# A nanobody at the surface of a Clp protease N-terminal domain protein

The target was a Clp protease N-terminal domain-containing protein from Alphaproteobacteria: MFGRLKQNFKDMGTIKTLCEAAERIANEAQQKVPGAEHFVLAALELPDGSAMRVFRKLGISREAFAEALREQHRADLRRAGVSEAVIAGSERGVPPLPRPTTLYNAAPSGESLLKGLAALRKRGVSGPLSGVHVLEVVLAMQHGPTIRAFGQLGRDPASVMAATESEMVLAA

The starting binder was this nanobody: QLQLVESGGGLVQAGGSMRLSCAASGTFFGRIMGWHRQAPGKQRELVAKIYGSSSVLDDSVKGRFTISRDNTKNTVYLQMNSLKVEDTAVYYCAALDGATNEWAYWGQGTQVTVSS

Here is the predicted structure of the unmutated complex.
Amino acid sequence: MFGRLKQNFKDMGTIKTLCEAAERIANEAQQKVPGAEHFVLAALELPDGSAMRVFRKLGISREAFAEALREQHRADLRRAGVSEAVIAGSERGVPPLPRPTTLYNAAPSGESLLKGLAALRKRGVSGPLSGVHVLEVVLAMQHGPTIRAFGQLGRDPASVMAATESEMVLAA
Amino acid sequence: QLQLVESGGGLVQAGGSMRLSCAASGTFFGRIMGWHRQAPGKQRELVAKIYGSSSVLDDSVKGRFTISRDNTKNTVYLQMNSLKVEDTAVYYCAALDGATNEWAYWGQGTQVTVSS
């Protein structure tokens, strides 16, 4: 019982840190709410270092991944019919036009990620909540900007999941 | 409650092979599963652990043993090749408790005896 109580306190602190960082990262990218992709960037900032070790195994820098996410976001805007002028303006601080599809689709969302993280103990996932768990939950969604960004960088979801699982079994 | 049942043990000659199975009566999705062994008069020791497609083996069995899992059958396997007399032990299947990070779920064990 005491072990579970200590783990829950650590996990709550980690979730708070993730939420604060993900909100900051999304706002810096001119987005009001964080998606799963912003939580992945937040996971790279966690002090446990596990998500960053996965990225090192894959040969991917945080900066390369962040740029891939920005390109995926621009691609999404183009698919929604946003003009190149508006896209360029939003990158210079001009507010983007509202879009009806921003939070309605089935793409990975911050809410789905947070629910997946909260459920980790019920599924028996080992160890304190860490960056590698964020990666596992997001990769399990099998779609969305994170998956496409890895693909843009030449890493398929299976290879990223394998690196994530290796980090998990070694940490145990 | 997760229950684990080992099978496949028995008597084998040195140099031989044997496969142990561990059937789970509940879900082990997201759990690190492992095989431990206890030789006569010795402490129980971890032999191998697995999560997803990734595994870690004790140095004493690397190159000879392989751990695998089949999620559709809720089963973990230990393939033991090039068996030595010192591999003689009771082999236990176990699962980590995610909340405590301790091996909290254990099977009854299966005897493996390697004769010279």
């Amino acid at each position: 019982m005491f072990g579970r109580l200590k783990q829950n306190f650590k996990d709550m602190g980690t979730i708070k840190t993730l939420c604060e960082a993900a909100e900051r990262i999304a706002n810096e990218a001119q987005q009001k709410v964080p998606g799963a992709e912003h939580f992945v960037l937040a996971a790279l900032e966690l002090p446990d270092g596990s998500a960053m070790r996965v990225f090192r195994k894959l040969g991917i820098s945080r900066e390369a991944f962040a740029e891939a996410l920005r390109e995926q976001h621009r691609a999404d805007l183009r698919r929604a019919g946003v003009s190149e002028a508006v896209i360029a303006g939003s990158e210079r601080g001009v507010p983007p036009l509202p879009r009806p599809t921003t939070l309605y689709n089935a793409a990975p969302s911050g809410e789905s990620l947070l629910k997946g993280l909260a459920a980790l103990r019920k599924r028996g996932v080992s160890g304190p909540l860490s960056g590698v768990h964020v990666l596992e939950v997001v990769l399990a969604m099998q779609h969305g900007p994170t998956i496409r960004a890895f693909g843009q960088l030449g890493r398929d979801p299976a290879s990223v999941m394998a690196a994530t699982e290796s980090e998990m079994v070694l940490a145990a | 409650q997760l229950q684990l049942v080992e099978s496949g043990g028995g008597l084998v000659q040195a140099g031989g092979s044997m496969r142990l199975s561990c059937a789970a009566s509940g879900t082990f999705f997201g759990r690190i599963m492992g095989w431990h062994r206890q030789a006569p008069g010795k402490q129980r020791e971890l032999v191998a652990k697995i999560y997803g497609s990734s595994s870690v083996l004790d140095d004493s069995v690397k190159g000879r043993f392989t751990i695998s899992r089949d999620n559709t059958k809720n089963t973990v396997y230990l393939q033991m090749n090039s068996l030595k007399v010192e591999d003689t032990a009771v082999y236990y299947c176990a699962a980590l408790d995610g909340a405590t990070n301790e091996w909290a779920y254990w099977g009854q064990g299966t005897q493996v005896t390697v004769s010279s």

Residues are numbered sequentially along each chain, not by an antibody scheme. Every structure and outcome here came from computation, and no affinity was measured.

## The site

Picture a target loop, Gly124 to Pro128, beside the target's C-terminal helix, with its Glu136 nearby. The nanobody's CDR2 lay against that helix, around target Glu165 and Val169. CDR1 met the loop, while CDR3 reached target Arg121 and Arg4.

Each variant carried mutations in the nanobody and was compared with the best design up to that point, which we'll call the reference.

## Along the target's helix and loop

Let's begin with Y51R. In CDR2, Tyr51 hydrogen-bonded to target Glu136 and rested against Glu165, Met168 and Val169 of the target helix. The variant was predicted to bind far worse, and it could not be placed reliably on the target. Arginine might look suited to two glutamates, but its flexible, charged side chain was probably a poor substitute for a flat ring tipped with a hydroxyl.

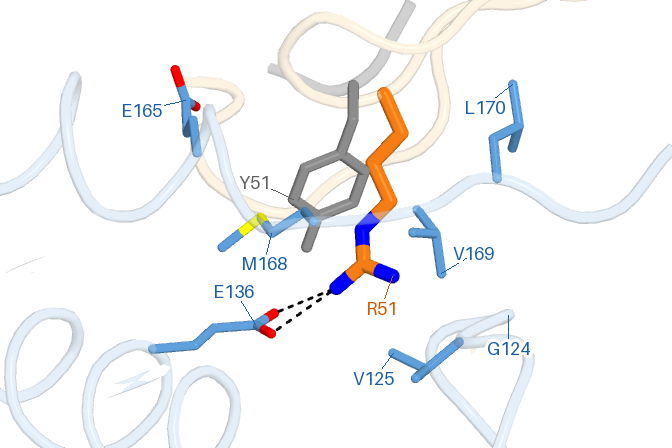
Y51R near target Glu136, Glu165, Met168 and Val169, with the old side chain gray, the new one orange and target residues blue. In every panel, a dashed line is a polar contact in that particular model; the text goes by what most predictions agree on, which may be fewer bonds.

L96H changed a CDR3 leucine that only grazed target Gly124, Ser126 and Ala172. This mutation was computed to be favorable, and the variant became the reference. His96 hydrogen-bonded to target Ser126 and sat against Ala172. The binder's Gly98 gained a backbone hydrogen bond with target Gly124, and its Trp103 reached target Ala172, although CDR2 gave up some hydrogen bonding. A polar ring plausibly suited the serine better than leucine had.

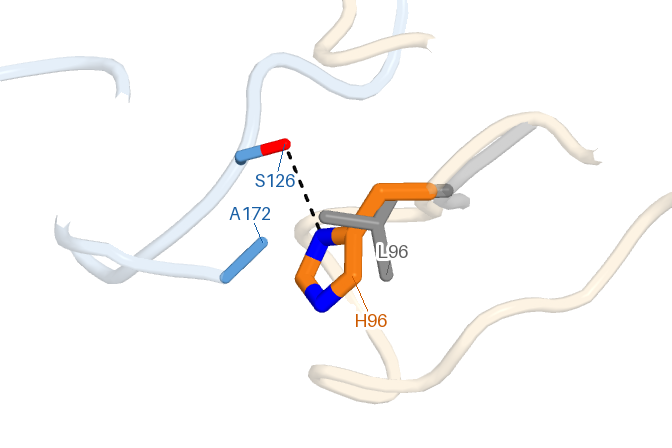
L96H beside target Ser126 and Ala172.

Next came R31E, K49L and I50V together. Arg31, in CDR1, hydrogen-bonded to the backbone of target Arg123. In CDR2, Lys49 bonded to the backbone of target Val169, a residue that Ile50 only brushed. The combination was predicted to diminish binding sharply, leaving no dependable model of the complex. Neither glutamate nor leucine has a side chain that can donate those hydrogen bonds, which may explain the loss, though no single mutation could be blamed.

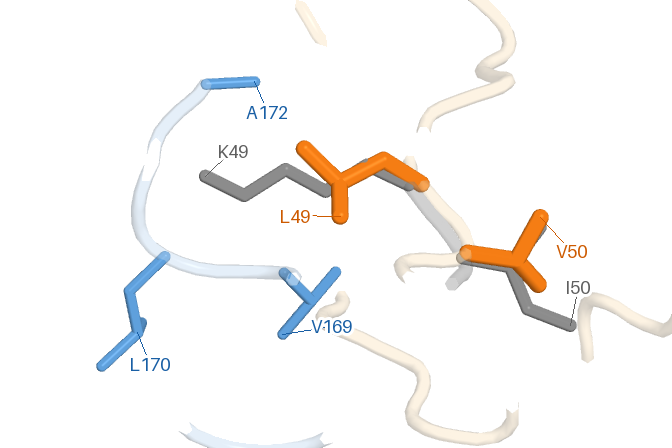
K49L and I50V, laid onto the earlier pose, near target Val169, Leu170 and Ala172.

Now consider G30S, R31G and D97N. Gly30 skimmed target Val125 and Ser126, Arg31 held the backbone of target Arg123, and Asp97 in CDR3 formed a salt bridge with target Arg4. This variant was computed to be strongly unfavorable, and its position on the target was uncertain. Removing two charged side chains, each with a polar partner, may have cost too much at once.

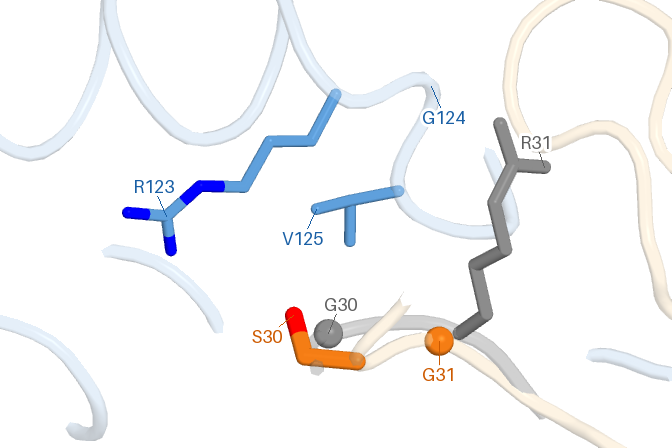
G30S and R31G, overlaid on the earlier pose, with target Arg123, Gly124 and Val125.

G30N and A99Y enlarged two small residues: Gly30 at the fringe of the target loop, and Ala99 in CDR3, which touched target Arg4. The pair was predicted to boost binding and joined L96H in the reference. Asn30 made a backbone-to-backbone hydrogen bond with target Ser126. Tyr99 lay against target Gln7, Asp11, Gly127 and Pro128, hydrogen-bonding to Asp11 and the Gly127 backbone, while the binder's Ile32 lost some packing. A long ring with a polar tip could span the target's N-terminal helix and loop, a plausible benefit, but the two mutations were never separated.

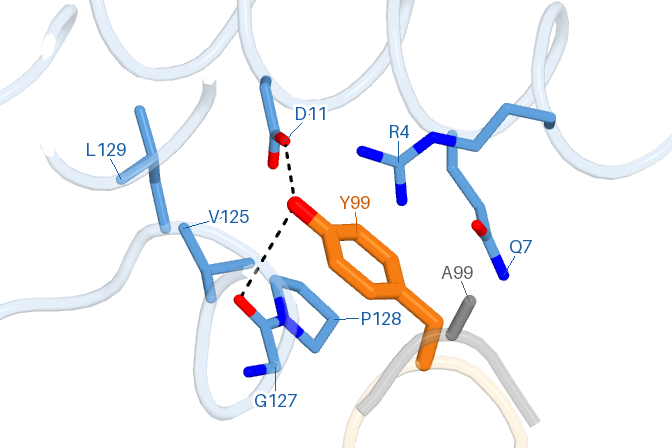
A99Y, with the old binder laid onto the new pose, among target Arg4, Gln7, Asp11, Gly127 and Pro128.

## Around the target's Glu136, Glu165 and Val169

Y51F and S54A each removed a hydroxyl from CDR2. Tyr51 was bonded to target Glu136, and Ser54 leaned on target Glu165. The variant was predicted to bind much worse, with no convincing bound arrangement. Losing the bond to the glutamate was one possible cause, though this pair alone couldn't establish it.

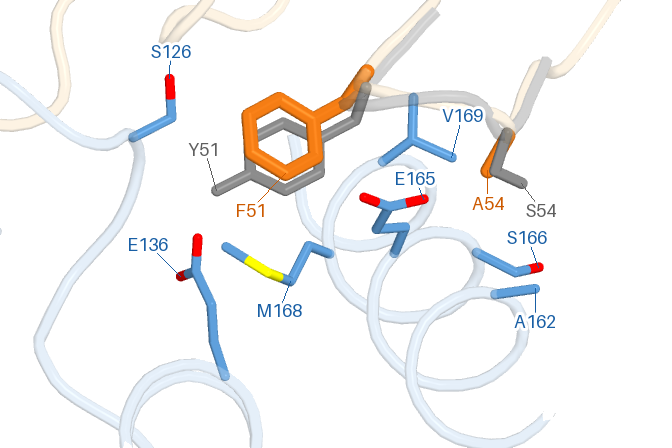
Y51F and S54A facing target Glu136, Glu165, Ser166 and Val169.

What about R31L with Y51W? By now Arg31 made only glancing contact with target Gly124, while Tyr51 still sat between target Glu136 and the C-terminal helix. These mutations were computed to be highly unfavorable, and no trustworthy complex emerged. Tryptophan kept an aromatic surface, but its bulk and differently placed hydrogen-bond donor may not have fitted.

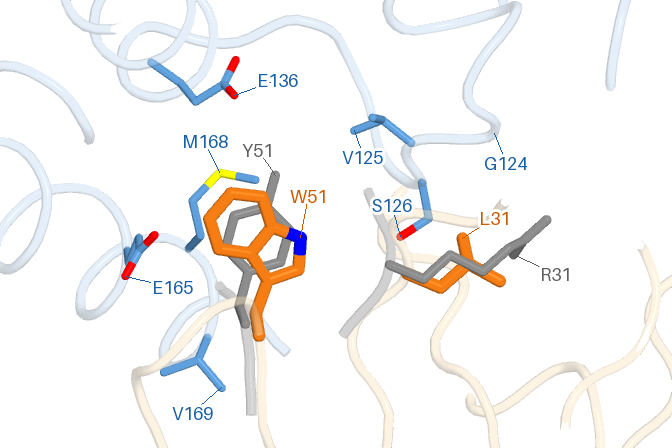
R31L and Y51W with target Gly124, Val125, Glu136 and Met168.

The next variant combined Y51F, G52R and S54A. Tyr51 held target Glu136, Gly52 scarcely reached target Glu165, and Ser54 rested on that same glutamate. It was predicted to bind worse, so the reference stood. Phe51 kept its helix packing but lost target Glu136, and Ala54 touched target Glu165, Ser166 and Val169. Arg52 formed salt bridges with both glutamates, yet came close to the positive target Arg123, and the binder's Tyr99 lost packing on the loop. The setback was smaller than with Y51F and S54A alone, suggesting that arginine partly replaced the missing bond.

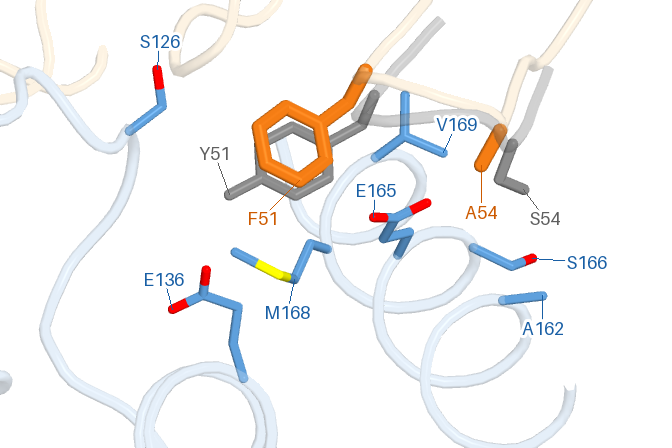
Y51F and S54A against target Glu136, Glu165, Ser166, Met168 and Val169.

K49I stood alone, replacing the lysine that lay along target Val169 and hydrogen-bonded to its backbone. It was predicted to diminish binding greatly, and the nanobody had no well-defined placement. Valine might seem to invite a hydrophobic neighbor, but backbone carbonyls near a helix's end often lack partners. Lysine's reach and amino group probably served that need, as neither isoleucine nor the earlier leucine could.

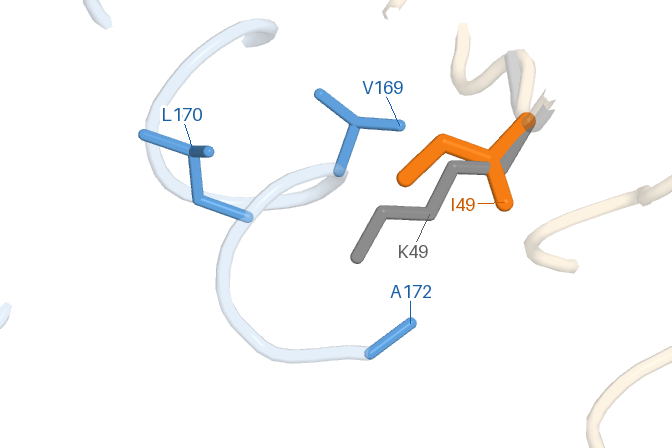
K49I, superimposed on the earlier pose, beside target Val169, Leu170 and Ala172.

F29P, G52T and N101H involved all three CDRs. Phe29 lay against target Arg123, while Gly52 and Asn101 lightly brushed target Glu165 and Ala171, respectively. The variant was predicted to bind far worse. Without a reliable structure, the contacts offered no explanation, though proline might have distorted CDR1 or threonine strained CDR2.

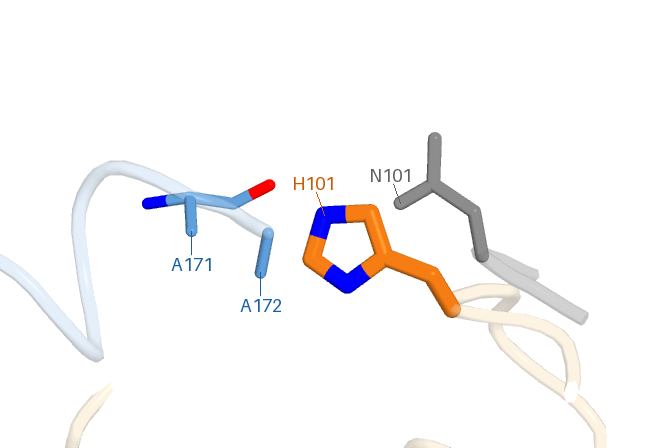
N101H, laid onto the earlier pose, near target Ala171 and Ala172.

Then came G52R by itself, at the glycine on the edge of target Glu165. It was computed to be very unfavorable, and no bound position could be assigned with confidence. Remember that this arginine had formed salt bridges when its neighbor was Phe51. With Tyr51 already engaging target Glu136, there was perhaps no room for it, or the turn needed glycine's flexibility more than an added charge.

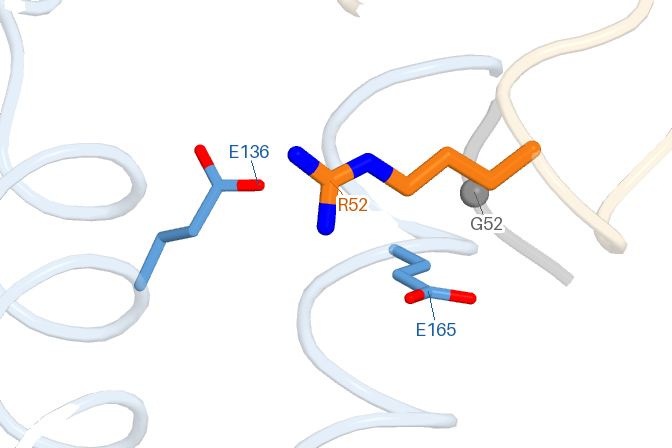
G52R with target Glu136 and Glu165.

Y51F also appeared by itself, deleting just the hydroxyl that bonded to target Glu136. This variant was predicted to bind much worse. Phe51 still lay against target Glu165, Met168 and Val169, but its contact with Glu136 was gone. Because the ring kept its helix packing, this was the clearest evidence that the hydrogen bond mattered.

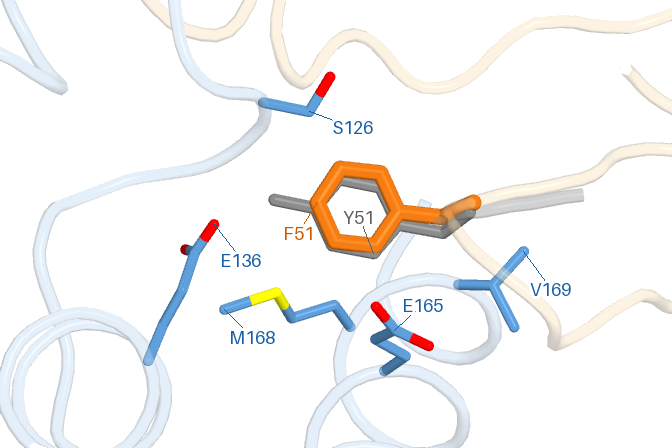
Y51F among target Glu136, Glu165, Met168 and Val169.

R31Y and Y51W put a ring in place of Arg31, which hardly touched target Gly124, and enlarged the ring facing target Glu136. Together they were predicted to diminish binding severely, with no credible fit to the target. Both tryptophan variants had now fared alike, which pointed toward position 51, although both had also lost Arg31.

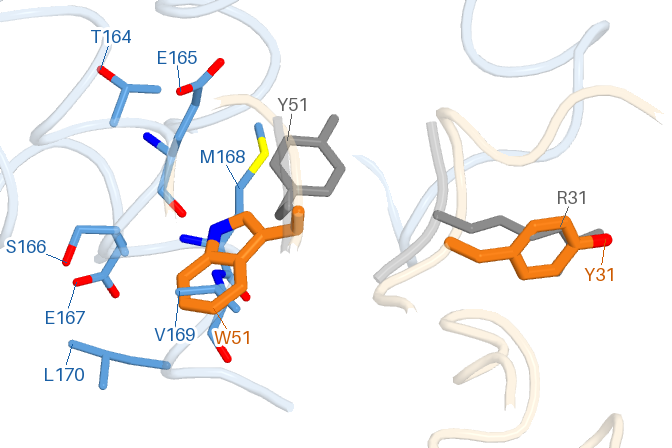
R31Y and Y51W, overlaid on the earlier pose, with the target stretch from Thr164 to Leu170.

## Target Arg123 and the wider interface

Take F29M, D97L and Y99A. Phe29 rested on target Arg123, Asp97 now only skimmed target Ser126, and Tyr99 linked target Asp11 with the loop. The set was computed to be unfavorable. Neither Met29 nor Leu97 held a lasting contact, and Ala99 touched target Gln7 and Arg121 without tyrosine's hydrogen bonds. Losing the aromatic side chains probably outweighed new loop contacts made by the binder's Asn30 and Ile32, but the individual costs were unknown.

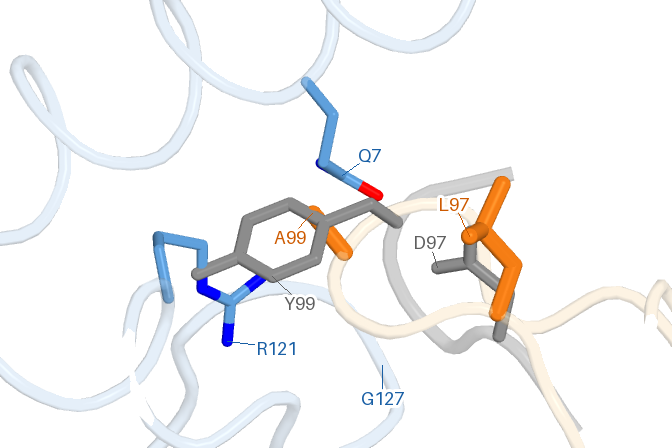
Y99A and D97L, with the old binder laid onto the new pose, near target Gln7, Arg121 and Gly127.

F29T, Y51N and G52K replaced the ring on target Arg123, the tyrosine bonded to target Glu136 and the glycine near target Glu165. This variant was predicted to bind far worse, and how it would sit remained unresolved. Asparagine can donate a hydrogen bond, but it was probably too short to stand in for tyrosine. Either accompanying mutation could also have contributed.

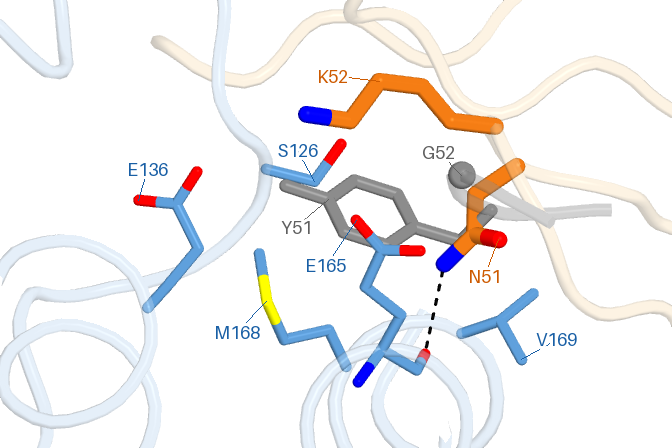
Y51N and G52K near target Glu136, Glu165, Met168 and Val169.

Another variant brought F29Y, S54A and L57Y. Phe29 contacted target Arg123, Ser54 contacted target Glu165, and Leu57 in CDR2 had no consistent partner on the target. The combination was predicted to bind better, and all three mutations entered the reference. Tyr29 stayed on target Arg123, Ala54 nestled against target Glu165, Ser166 and Val169, and Tyr57 still made no steady contact. The binder's Asn30 and Ile32 also picked up target Leu120 and Ala171, respectively. Alanine's methyl group may have fitted the helix more snugly, but the gain belonged to the set.

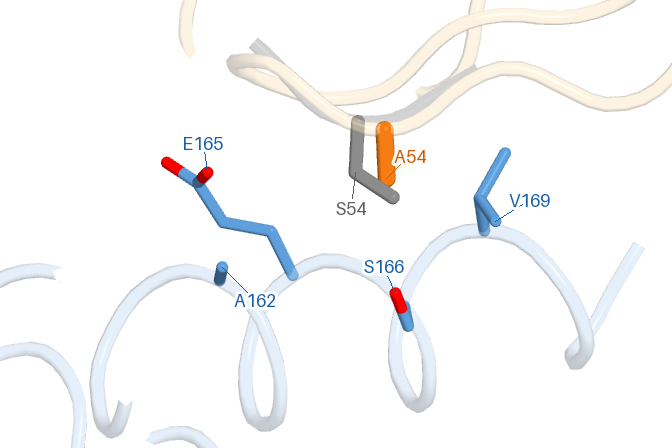
S54A beside target Ala162, Glu165, Ser166 and Val169.

F28I and Y51F changed a CDR1 phenylalanine with no stable target contact and the tyrosine bonded to target Glu136. The pair was computed to be strongly unfavorable and yielded no reliable bound structure. That agreed with the earlier cost of removing the hydroxyl, although F28I might also have disturbed CDR1.

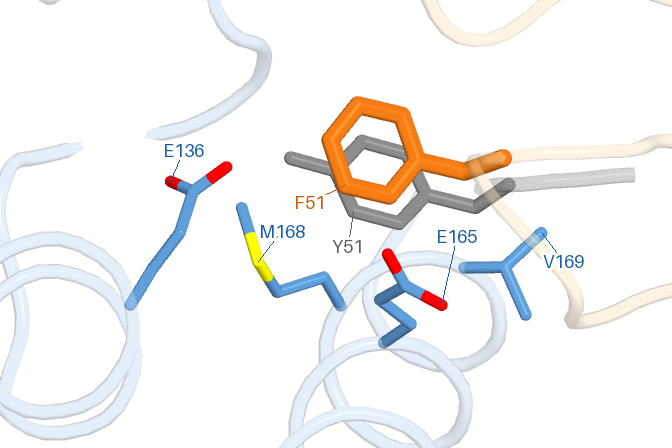
Y51F with target Glu136, Glu165, Met168 and Val169.

## The interface as a whole

The best design carried F29Y, G30N, S54A, L57Y, L96H and A99Y. It was predicted to bind far better than the starting nanobody, with moderate confidence in the modelled interface.

Its sequence was: QLQLVESGGGLVQAGGSMRLSCAASGTFYNRIMGWHRQAPGKQRELVAKIYGSASVYDDSVKGRFTISRDNTKNTVYLQMNSLKVEDTAVYYCAAHDGYTNEWAYWGQGTQVTVSS

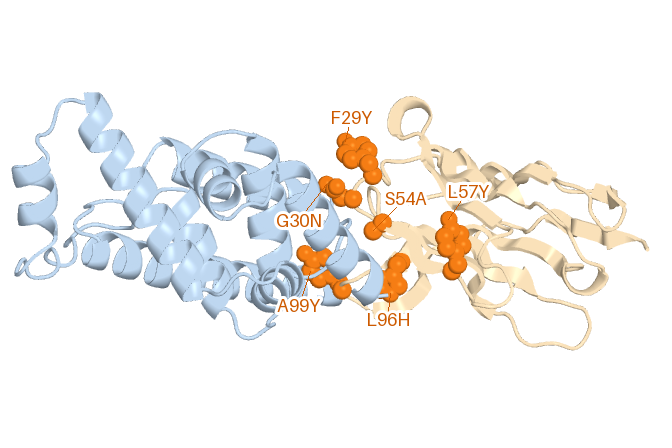
The final complex, with the target pale blue, the binder pale orange and side chains that differ from the start as orange spheres.

So what did this target want from a binder? Above all, the predictions favored a CDR2 that combined packing with well-placed hydrogen bonds. Tyr51 supplied a ring for the target helix and a hydroxyl for target Glu136. Lys49 offered a long donor to the backbone of target Val169, and Ser53, never varied, bonded to target Glu165. Small residues, glycine at 52 and alanine at 54, completed that face.

In the other loops, the predictions favored rings: His96, which first bonded to target Ser126 but ended up simply resting on target Ala172, and Tyr99, which bonded to target Asp11. Tyr29 on target Arg123 and Asn30 on target Leu120 also belonged to the favored design, although they, like Tyr99, were judged only in combinations.

The clearest things to avoid were replacing the binder's Tyr51, even with phenylalanine, making position 49 hydrophobic and crowding position 52. In these predictions, adding positive charge beside the target's glutamates never paid off as well as keeping the tyrosine that already reached them.